Q: What surface does this antibody Fv cover on its target, an EfeO-type cupredoxin-like domain-containing protein from Rheinheimera?

Target: MSLALPVLAEPALFELQIKDHLFHPSVLYVPAGEKIKLQVLNQDPSPEEFESFSLNREKVILGNGKATLFIGPLQPGRYHFFGEYNPDSAQGVLIALPEAQWQQRRADNAN

Starting Fv: VH: QVQLVQSGAEVKKPGASVKVSCKAFGYTFNKHAIHWVRQAPGQGLEWVGWIIPALGKANYAQKFQGRVTMTRDTSISTAYMELSRLRSDDTAVYYCARRQKLLRPLDIWGQGTMVTVSS VL: DIQMTQSPSSVSASVGDRVTIACRASESIDGAVNWYQQRPGKAPQLLIYAASNLQSGVPSRFSGSGSGTDFTLTINSLQPEDFATYYCQQAFGSQFTFGGGTKLEIK

Modelled complex:
Amino acid sequence: MSLALPVLAEPALFELQIKDHLFHPSVLYVPAGEKIKLQVLNQDPSPEEFESFSLNREKVILGNGKATLFIGPLQPGRYHFFGEYNPDSAQGVLIALPEAQWQQRRADNAN
Amino acid sequence: QVQLVQSGAEVKKPGASVKVSCKAFGYTFNKHAIHWVRQAPGQGLEWVGWIIPALGKANYAQKFQGRVTMTRDTSISTAYMELSRLRSDDTAVYYCARRQKLLRPLDIWGQGTMVTVSS
Amino acid sequence: DIQMTQSPSSVSASVGDRVTIACRASESIDGAVNWYQQRPGKAPQLLIYAASNLQSGVPSRFSGSGSGTDFTLTINSLQPEDFATYYCQQAFGSQFTFGGGTKLEIK
């Protein structure tokens, strides 16, 4: 009789785009308490660097390229990020929602 | 061993320009921004700007916009700051400093370059 | 630009004293505050980064705290080598700014 090992869920995937030195969306909602995968797609020909003090992450994204970040599990809260190479324009916030609020958001979007 | 070594002291007349160099040792030059910070005699620290060596992209304090140019030569791991139209109140020690990634502290500083502007 | 207001501008203290230096940002900067020590005739040295993280090699009598707009550097049990000038500095956006400095003198 074999013991079942815990199944490690794939991290939920979230997308962030860079265009005209701006992040889209500039406000990104994610679930708190679980690891997430963030894909950053650079649609500008110039490179950018995703940088966040509170997420403790930085990553260069080549022009017309993409990069992947793994983030969390996060406590509920607001996590500012910006583009190091264009910090006056490339600004955003990642909002980690508690489970109940996250489920409510998903339900509202399905309508 | 990580260090930043700056060019020697300069004496200039008002209206001239000065170019200070900052050579990096012991780390990958292109992976860290270089900041310039000055300190007039008996005064506090004043940020002048930064350069990203990999891109050659610089960002200047608004006070110095139009008078300062920051450049680099990646082949010799050296950053430069040029300040033009010098005035007597530009007399200061000019430091270069490495910005550490992620949380952006200035973790390694050069020894400073005294620039004296007098008639 | 984000202004950093540092207080006091000077303080006299004795070896063994506890000293607290305050720094206030003109707007919220999360925890993007660094603290530097400058001894006379020397370049500044990093003490604390991101409000509360001790730089490698810095004695544990130094500590930092704060968030948002209000930040402090605390030196417990002052030593003779701690008599220096201390600067806070915000690293939040595209414009870095330093506080005006706090000169710590022996009483």

A: It covers strands and loops where acidic side chains lie among aromatic ones. All structures and binding outcomes here are computed predictions, not measurements. Numbering runs sequentially along each chain; binder residues carry VH or VL, and unlabelled residues are the target's.

Q: What does VH K101H do to the starting design?

A: The lysine, in CDR-H3, forms a salt bridge with E58. Predicted binding is weaker with histidine. The complex has no reliable pose, but a mostly neutral side chain probably replaces that charge poorly. The start remains the incumbent, the best design so far and the base for new edits.

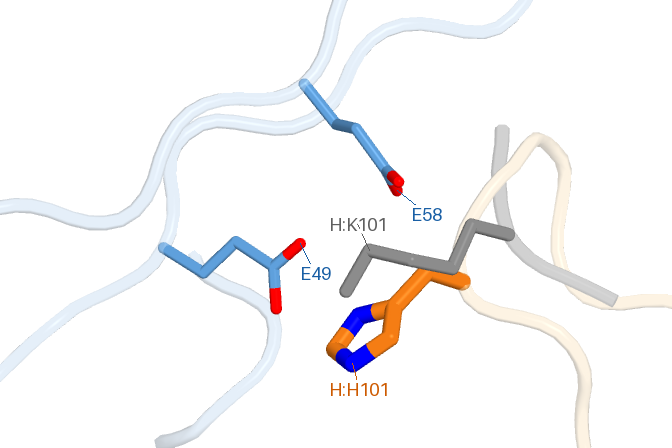
VH K101H near E49 and E58, with the old side chain gray, the new orange and target residues blue. Each close-up shows one of several predicted models, with close polar atoms joined by dashes; the discussion ignores those that don't recur across predictions.

Q: And VH I52L with VH R99G?

A: VH I52 in CDR-H2 rests against Y85, and VH R99 in CDR-H3 pairs with E84. The result is a predicted loss, with uncertain geometry. Removing the salt bridge is a plausible cause, though neither edit is isolated.

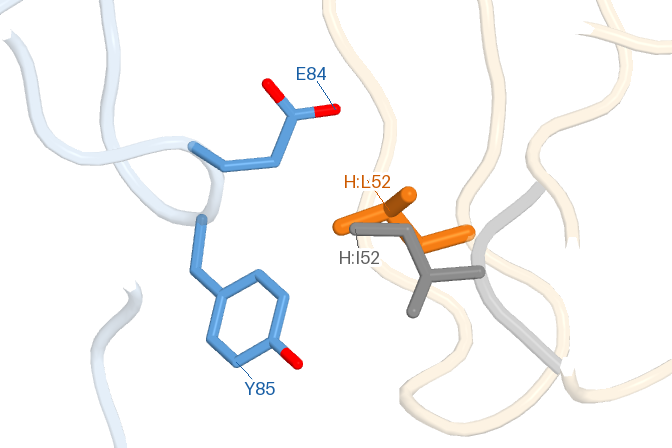
VH I52L beside E84 and Y85.

Q: What about VH K101N with VL S94K?

A: VH K101 pairs with E58, while VL S94 in CDR-L3 touches P87 and hydrogen-bonds to D88. The modelled interaction gets weaker. The new contacts are unclear, but losing the charge near E58 may again matter.

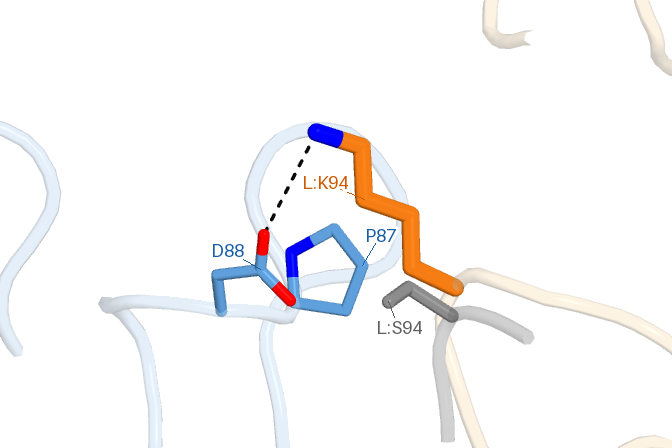
VL S94K near P87 and D88.

Q: How do VH W50N and VH K57W fare?

A: In CDR-H2, the original tryptophan grazes E84 and the lysine lies against Y85. This design is predicted to bind worse. Without a dependable pose, contacts cannot explain why.

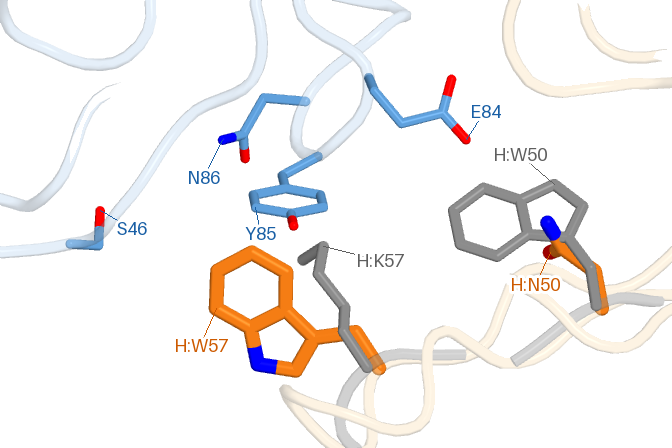
VH W50N and VH K57W around E84, Y85 and N86.

Q: And VH K101A with VL F92Y?

A: The lysine bridges to E58, and the CDR-L3 phenylalanine brushes F53 and F82. The pair is predicted to diminish binding. Its placement is uncertain, though all three replacements of VH K101 give up a positive charge.

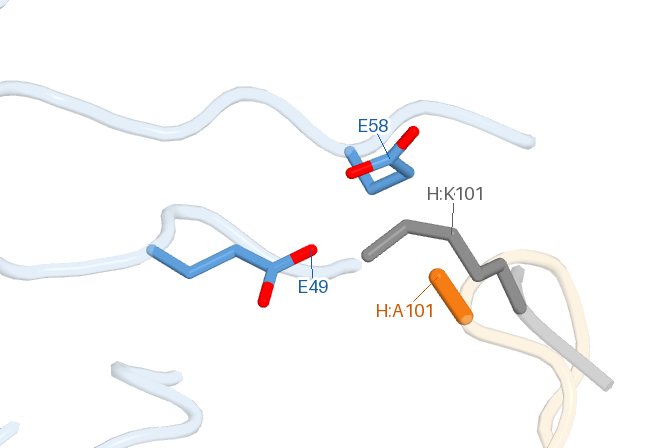
VH K101A near E49 and E58.

Q: What about VH A33Y with VL Q95R?

A: Neither original residue, in CDR-H1 and CDR-L3 respectively, touches the target steadily. Predicted binding is stronger, and this becomes the incumbent. The tyrosine hydrogen-bonds to E49 and lies against E84, while the arginine forms a salt bridge with D88. Both seem to reach acidic groups that the shorter residues miss, so either could be responsible.

Elsewhere, VL A50 gains contact with F53, and VL S94 meets F82 but loses its bond to D88. VH R104 no longer lies against F53 and F82.

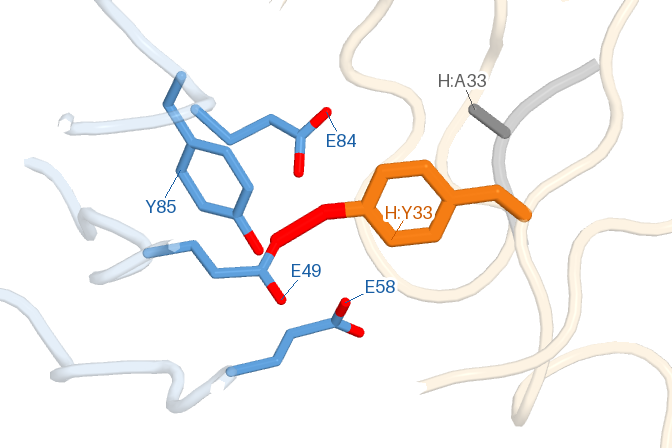
VH A33Y among E49, E58, E84 and Y85.

Q: From there, what do VL G31P and VL R95S do?

A: The CDR-L1 glycine skims F53, and the arginine pairs with D88. A large predicted loss follows, with no settled pose. Serine cannot keep the salt bridge, and proline may distort the loop.

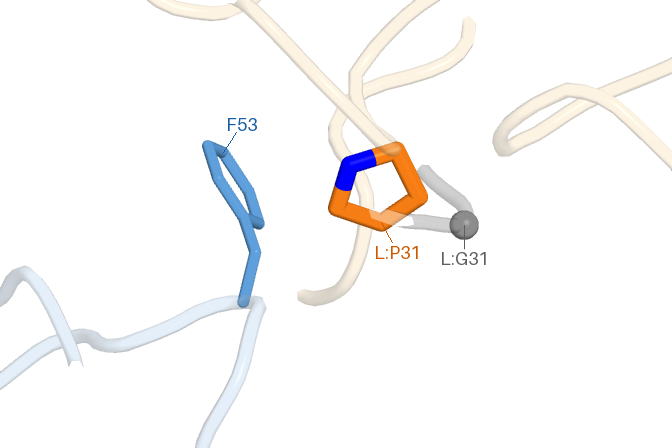
VL G31P beside F53.

Q: And VH L102G with VH R104K?

A: In CDR-H3, the leucine leans on R57 and the arginine bridges to both E51 and E84. The modelled interaction gets much weaker. Glycine makes a backbone hydrogen bond to E58 but has no side chain to pack, and lysine only grazes E51 and F82. VL D30 also loses its bond to S54, and VL S94 its contact with F82. Charge alone may not replace arginine's broad, forked tip, though the missing leucine could matter too.

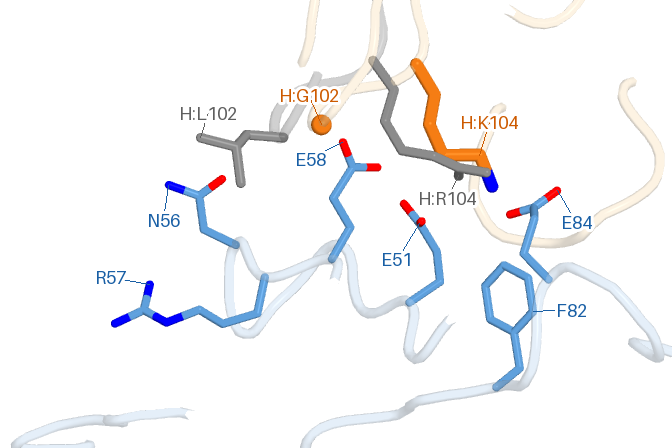
VH L102G and VH R104K with E51, R57, E58, F82 and E84.

Q: How about VL A50V with VL S94D?

A: The CDR-L2 alanine sits against F53, and the serine against F82 and P87. Predicted binding is far weaker, and the arrangement is unresolved. Valine might crowd F53, or aspartate might be repelled by E84 and D88.

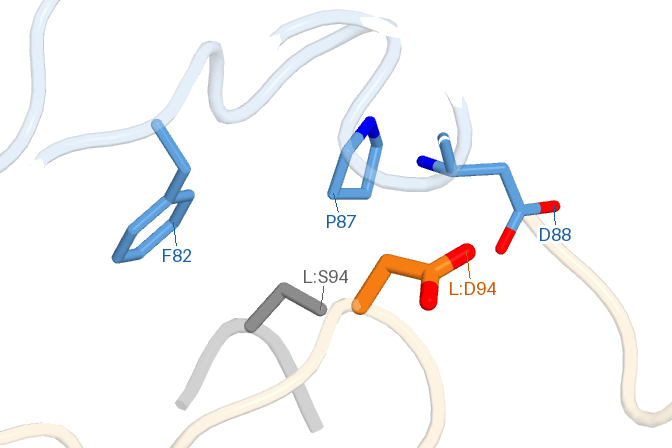
VL S94D near F82, P87 and D88.

Q: What does VH R104Y do alone?

A: The arginine holds E51 and E84 through salt bridges. Replacing it is predicted to diminish binding sharply. No trustworthy pose emerges, but a neutral ring presumably cannot satisfy those carboxylates.

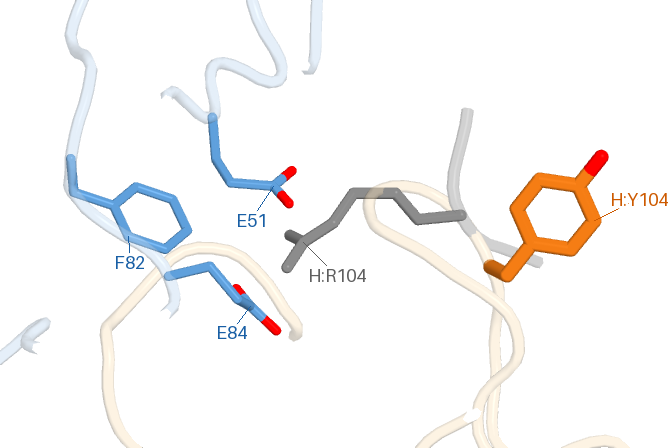
VH R104Y among E51, F82 and E84.

Q: And VH Y33G with VL S94L?

A: The tyrosine engages E49 and E84, and the serine touches F82 and P87. This design is predicted to bind much worse. Its contacts are uncertain; glycine removes the ring and hydroxyl, while leucine may be too bulky for the serine's place.

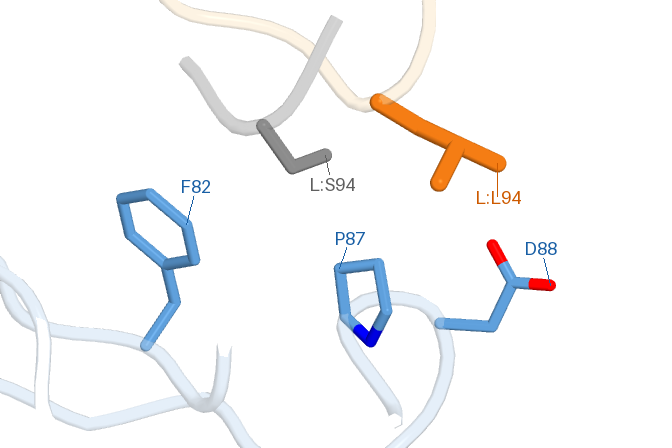
VL S94L beside F82, P87 and D88.

Q: What about VH R99K?

A: This arginine forms a salt bridge with E84. Predicted binding is about the same, so the incumbent keeps arginine. Lysine makes the same bridge, suggesting that a positive charge is enough here.

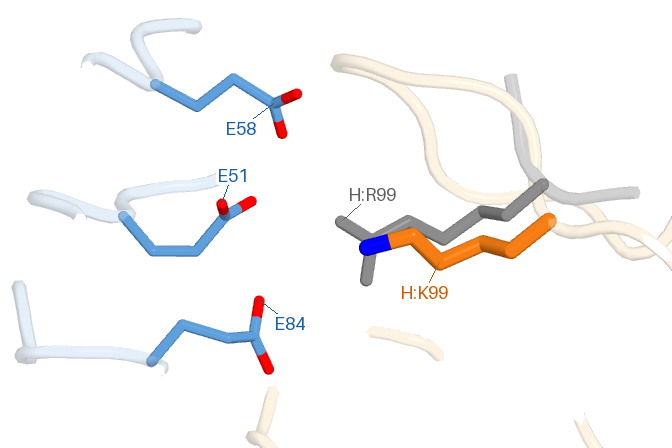
VH R99K near E51, E58 and E84.

Q: How do VH K57I and VL D30H fare?

A: The lysine lies along Y85 and hydrogen-bonds to its backbone, while the CDR-L1 aspartate hydrogen-bonds to S54. Together the edits are predicted to boost binding, and both join the incumbent. Isoleucine rests on Y85 and histidine on S54, without those bonds. VH W50 now also meets Y85, and VL S94 hydrogen-bonds to the side chain and backbone of E84. A better fit around that target loop may explain it, but neither edit can be credited alone.

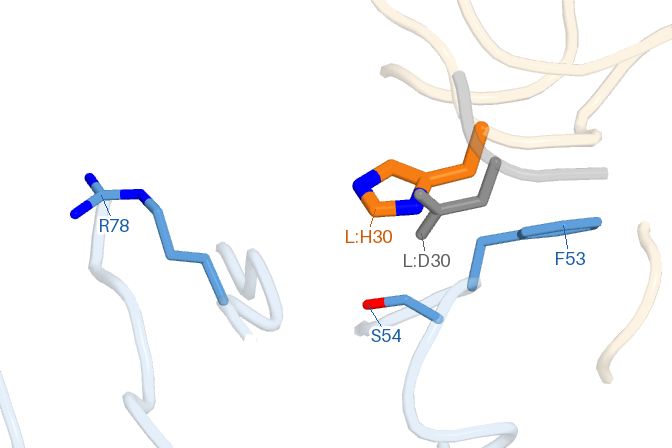
VL D30H with F53, S54 and R78.

Q: And VH I52T?

A: In the incumbent, the isoleucine only brushes E49 and Y85. The edit brings a predicted gain and is carried forward. Threonine just grazes Y85, so contacts do not explain the change. A smaller, more polar residue may suit these acidic surroundings.

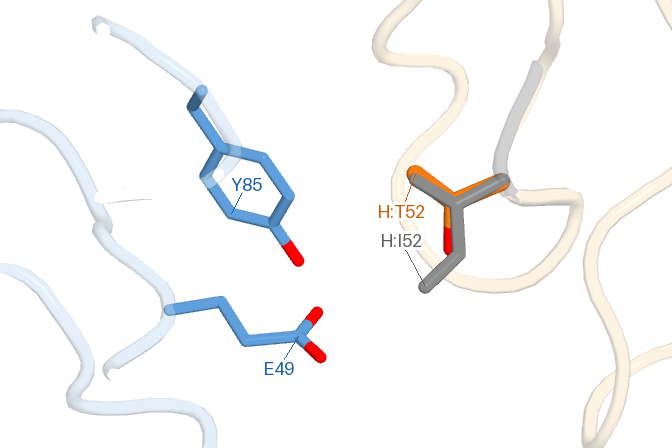
VH I52T near E49 and Y85.

Q: What about VH Y33W with VL R95E?

A: The tyrosine hydrogen-bonds to E49 and lies against it and E84; the arginine pairs with D88. The predicted loss is large, leaving the pose in doubt. Tryptophan lacks the hydroxyl and glutamate probably repels D88, so either could contribute.

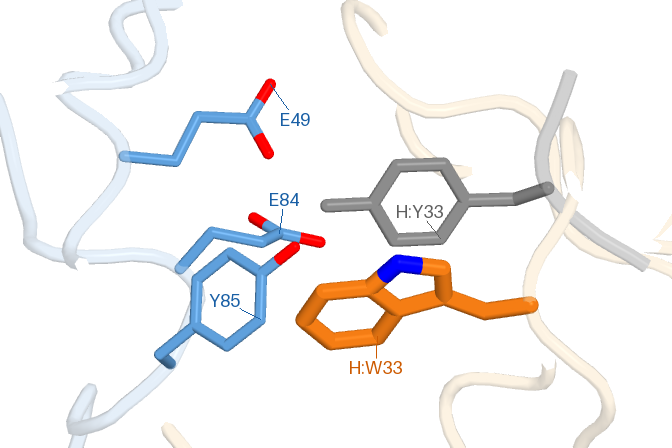
VH Y33W beside E49, E84 and Y85.

Q: What does VH R104V do?

A: The arginine still bridges E51 and E84. With valine, the modelled interaction gets far weaker. Short and uncharged, it makes no lasting target contact. VH R99 picks up salt bridges to E51 and E58, apparently without compensating.

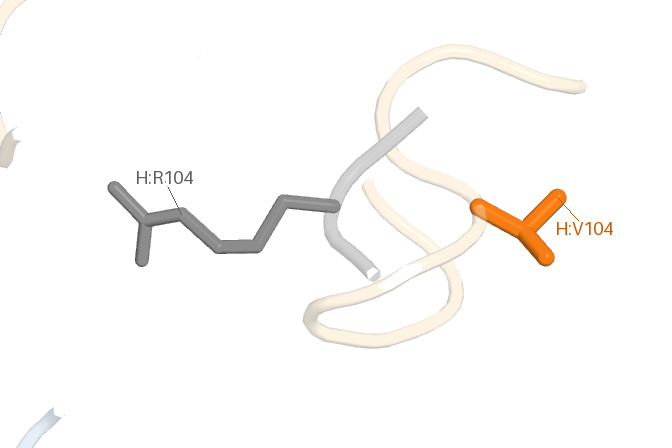
VH R104V, with the old binder laid onto the new pose.

Q: And VL A32D with VL S94G?

A: The CDR-L1 alanine sits against F53, while the serine bonds to E84 and touches P87. Predicted binding is much weaker, with no clear placement. Aspartate likely suits the nonpolar ring poorly, and glycine gives up the serine's hydroxyl.

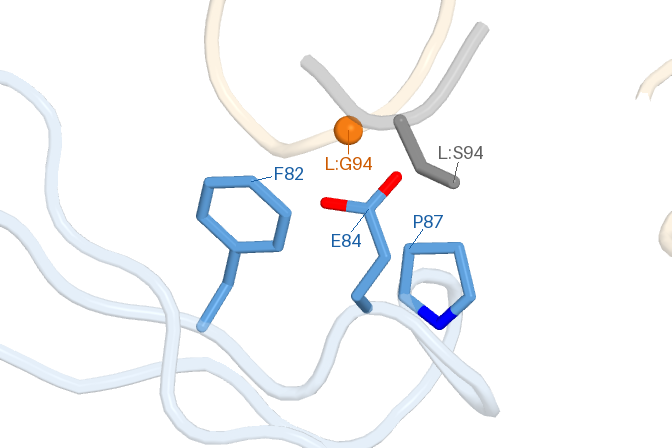
VL S94G near F82, E84 and P87.

Q: How about VL A32L?

A: The alanine's methyl group meets F53. The leucine design is predicted to bind far worse. Its contacts cannot be read reliably, but since leucine is also nonpolar, limited room is the likely reason.

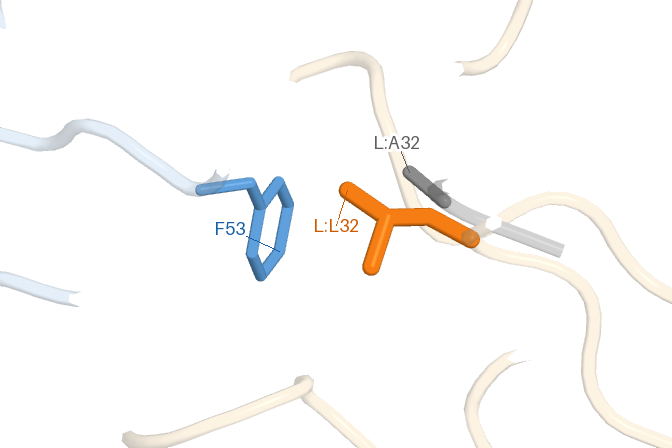
VL A32L beside F53.

Q: Which design is best overall?

A: The incumbent carrying VH A33Y, VH I52T, VH K57I, VL D30H and VL Q95R. It is predicted to bind far better than the start, and its interface is modelled with confidence.

Its sequence: VH: QVQLVQSGAEVKKPGASVKVSCKAFGYTFNKHYIHWVRQAPGQGLEWVGWITPALGIANYAQKFQGRVTMTRDTSISTAYMELSRLRSDDTAVYYCARRQKLLRPLDIWGQGTMVTVSS VL: DIQMTQSPSSVSASVGDRVTIACRASESIHGAVNWYQQRPGKAPQLLIYAASNLQSGVPSRFSGSGSGTDFTLTINSLQPEDFATYYCQQAFGSRFTFGGGTKLEIK

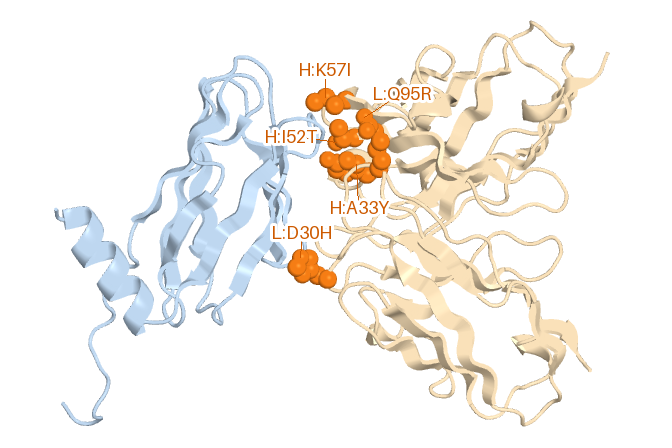
The final complex, with the target pale blue, the binder pale orange and side chains that differ from the start as orange spheres.

Q: What does this target want from a binder?

A: The predictions favor positive charges placed against its acids: arginine at VH 104 for E51 and E84, arginine or lysine at VH 99 for E84, and arginine at VL 95 for D88. Lysine is preferred at VH 101 in the starting design, although its bridge to E58 is not among the final contacts. Tyrosine at VH 33 and serine at VL 94 supply hydrogen bonds to E49 and E84. The evidence for those two and for VL 95 comes only from paired edits.

Around the target's aromatic rings, the predictions favor close nonpolar packing. VH W50, VH L55 and VH I57 surround Y85, with threonine nearby at VH 52, while VH L103, VL A32 and VL A50 meet F53. VH L102 covers R57 and E58. The predictions disfavor replacing VH R104 or enlarging VL A32 and, less certainly, putting acidic residues at VL 32, VL 94 or VL 95.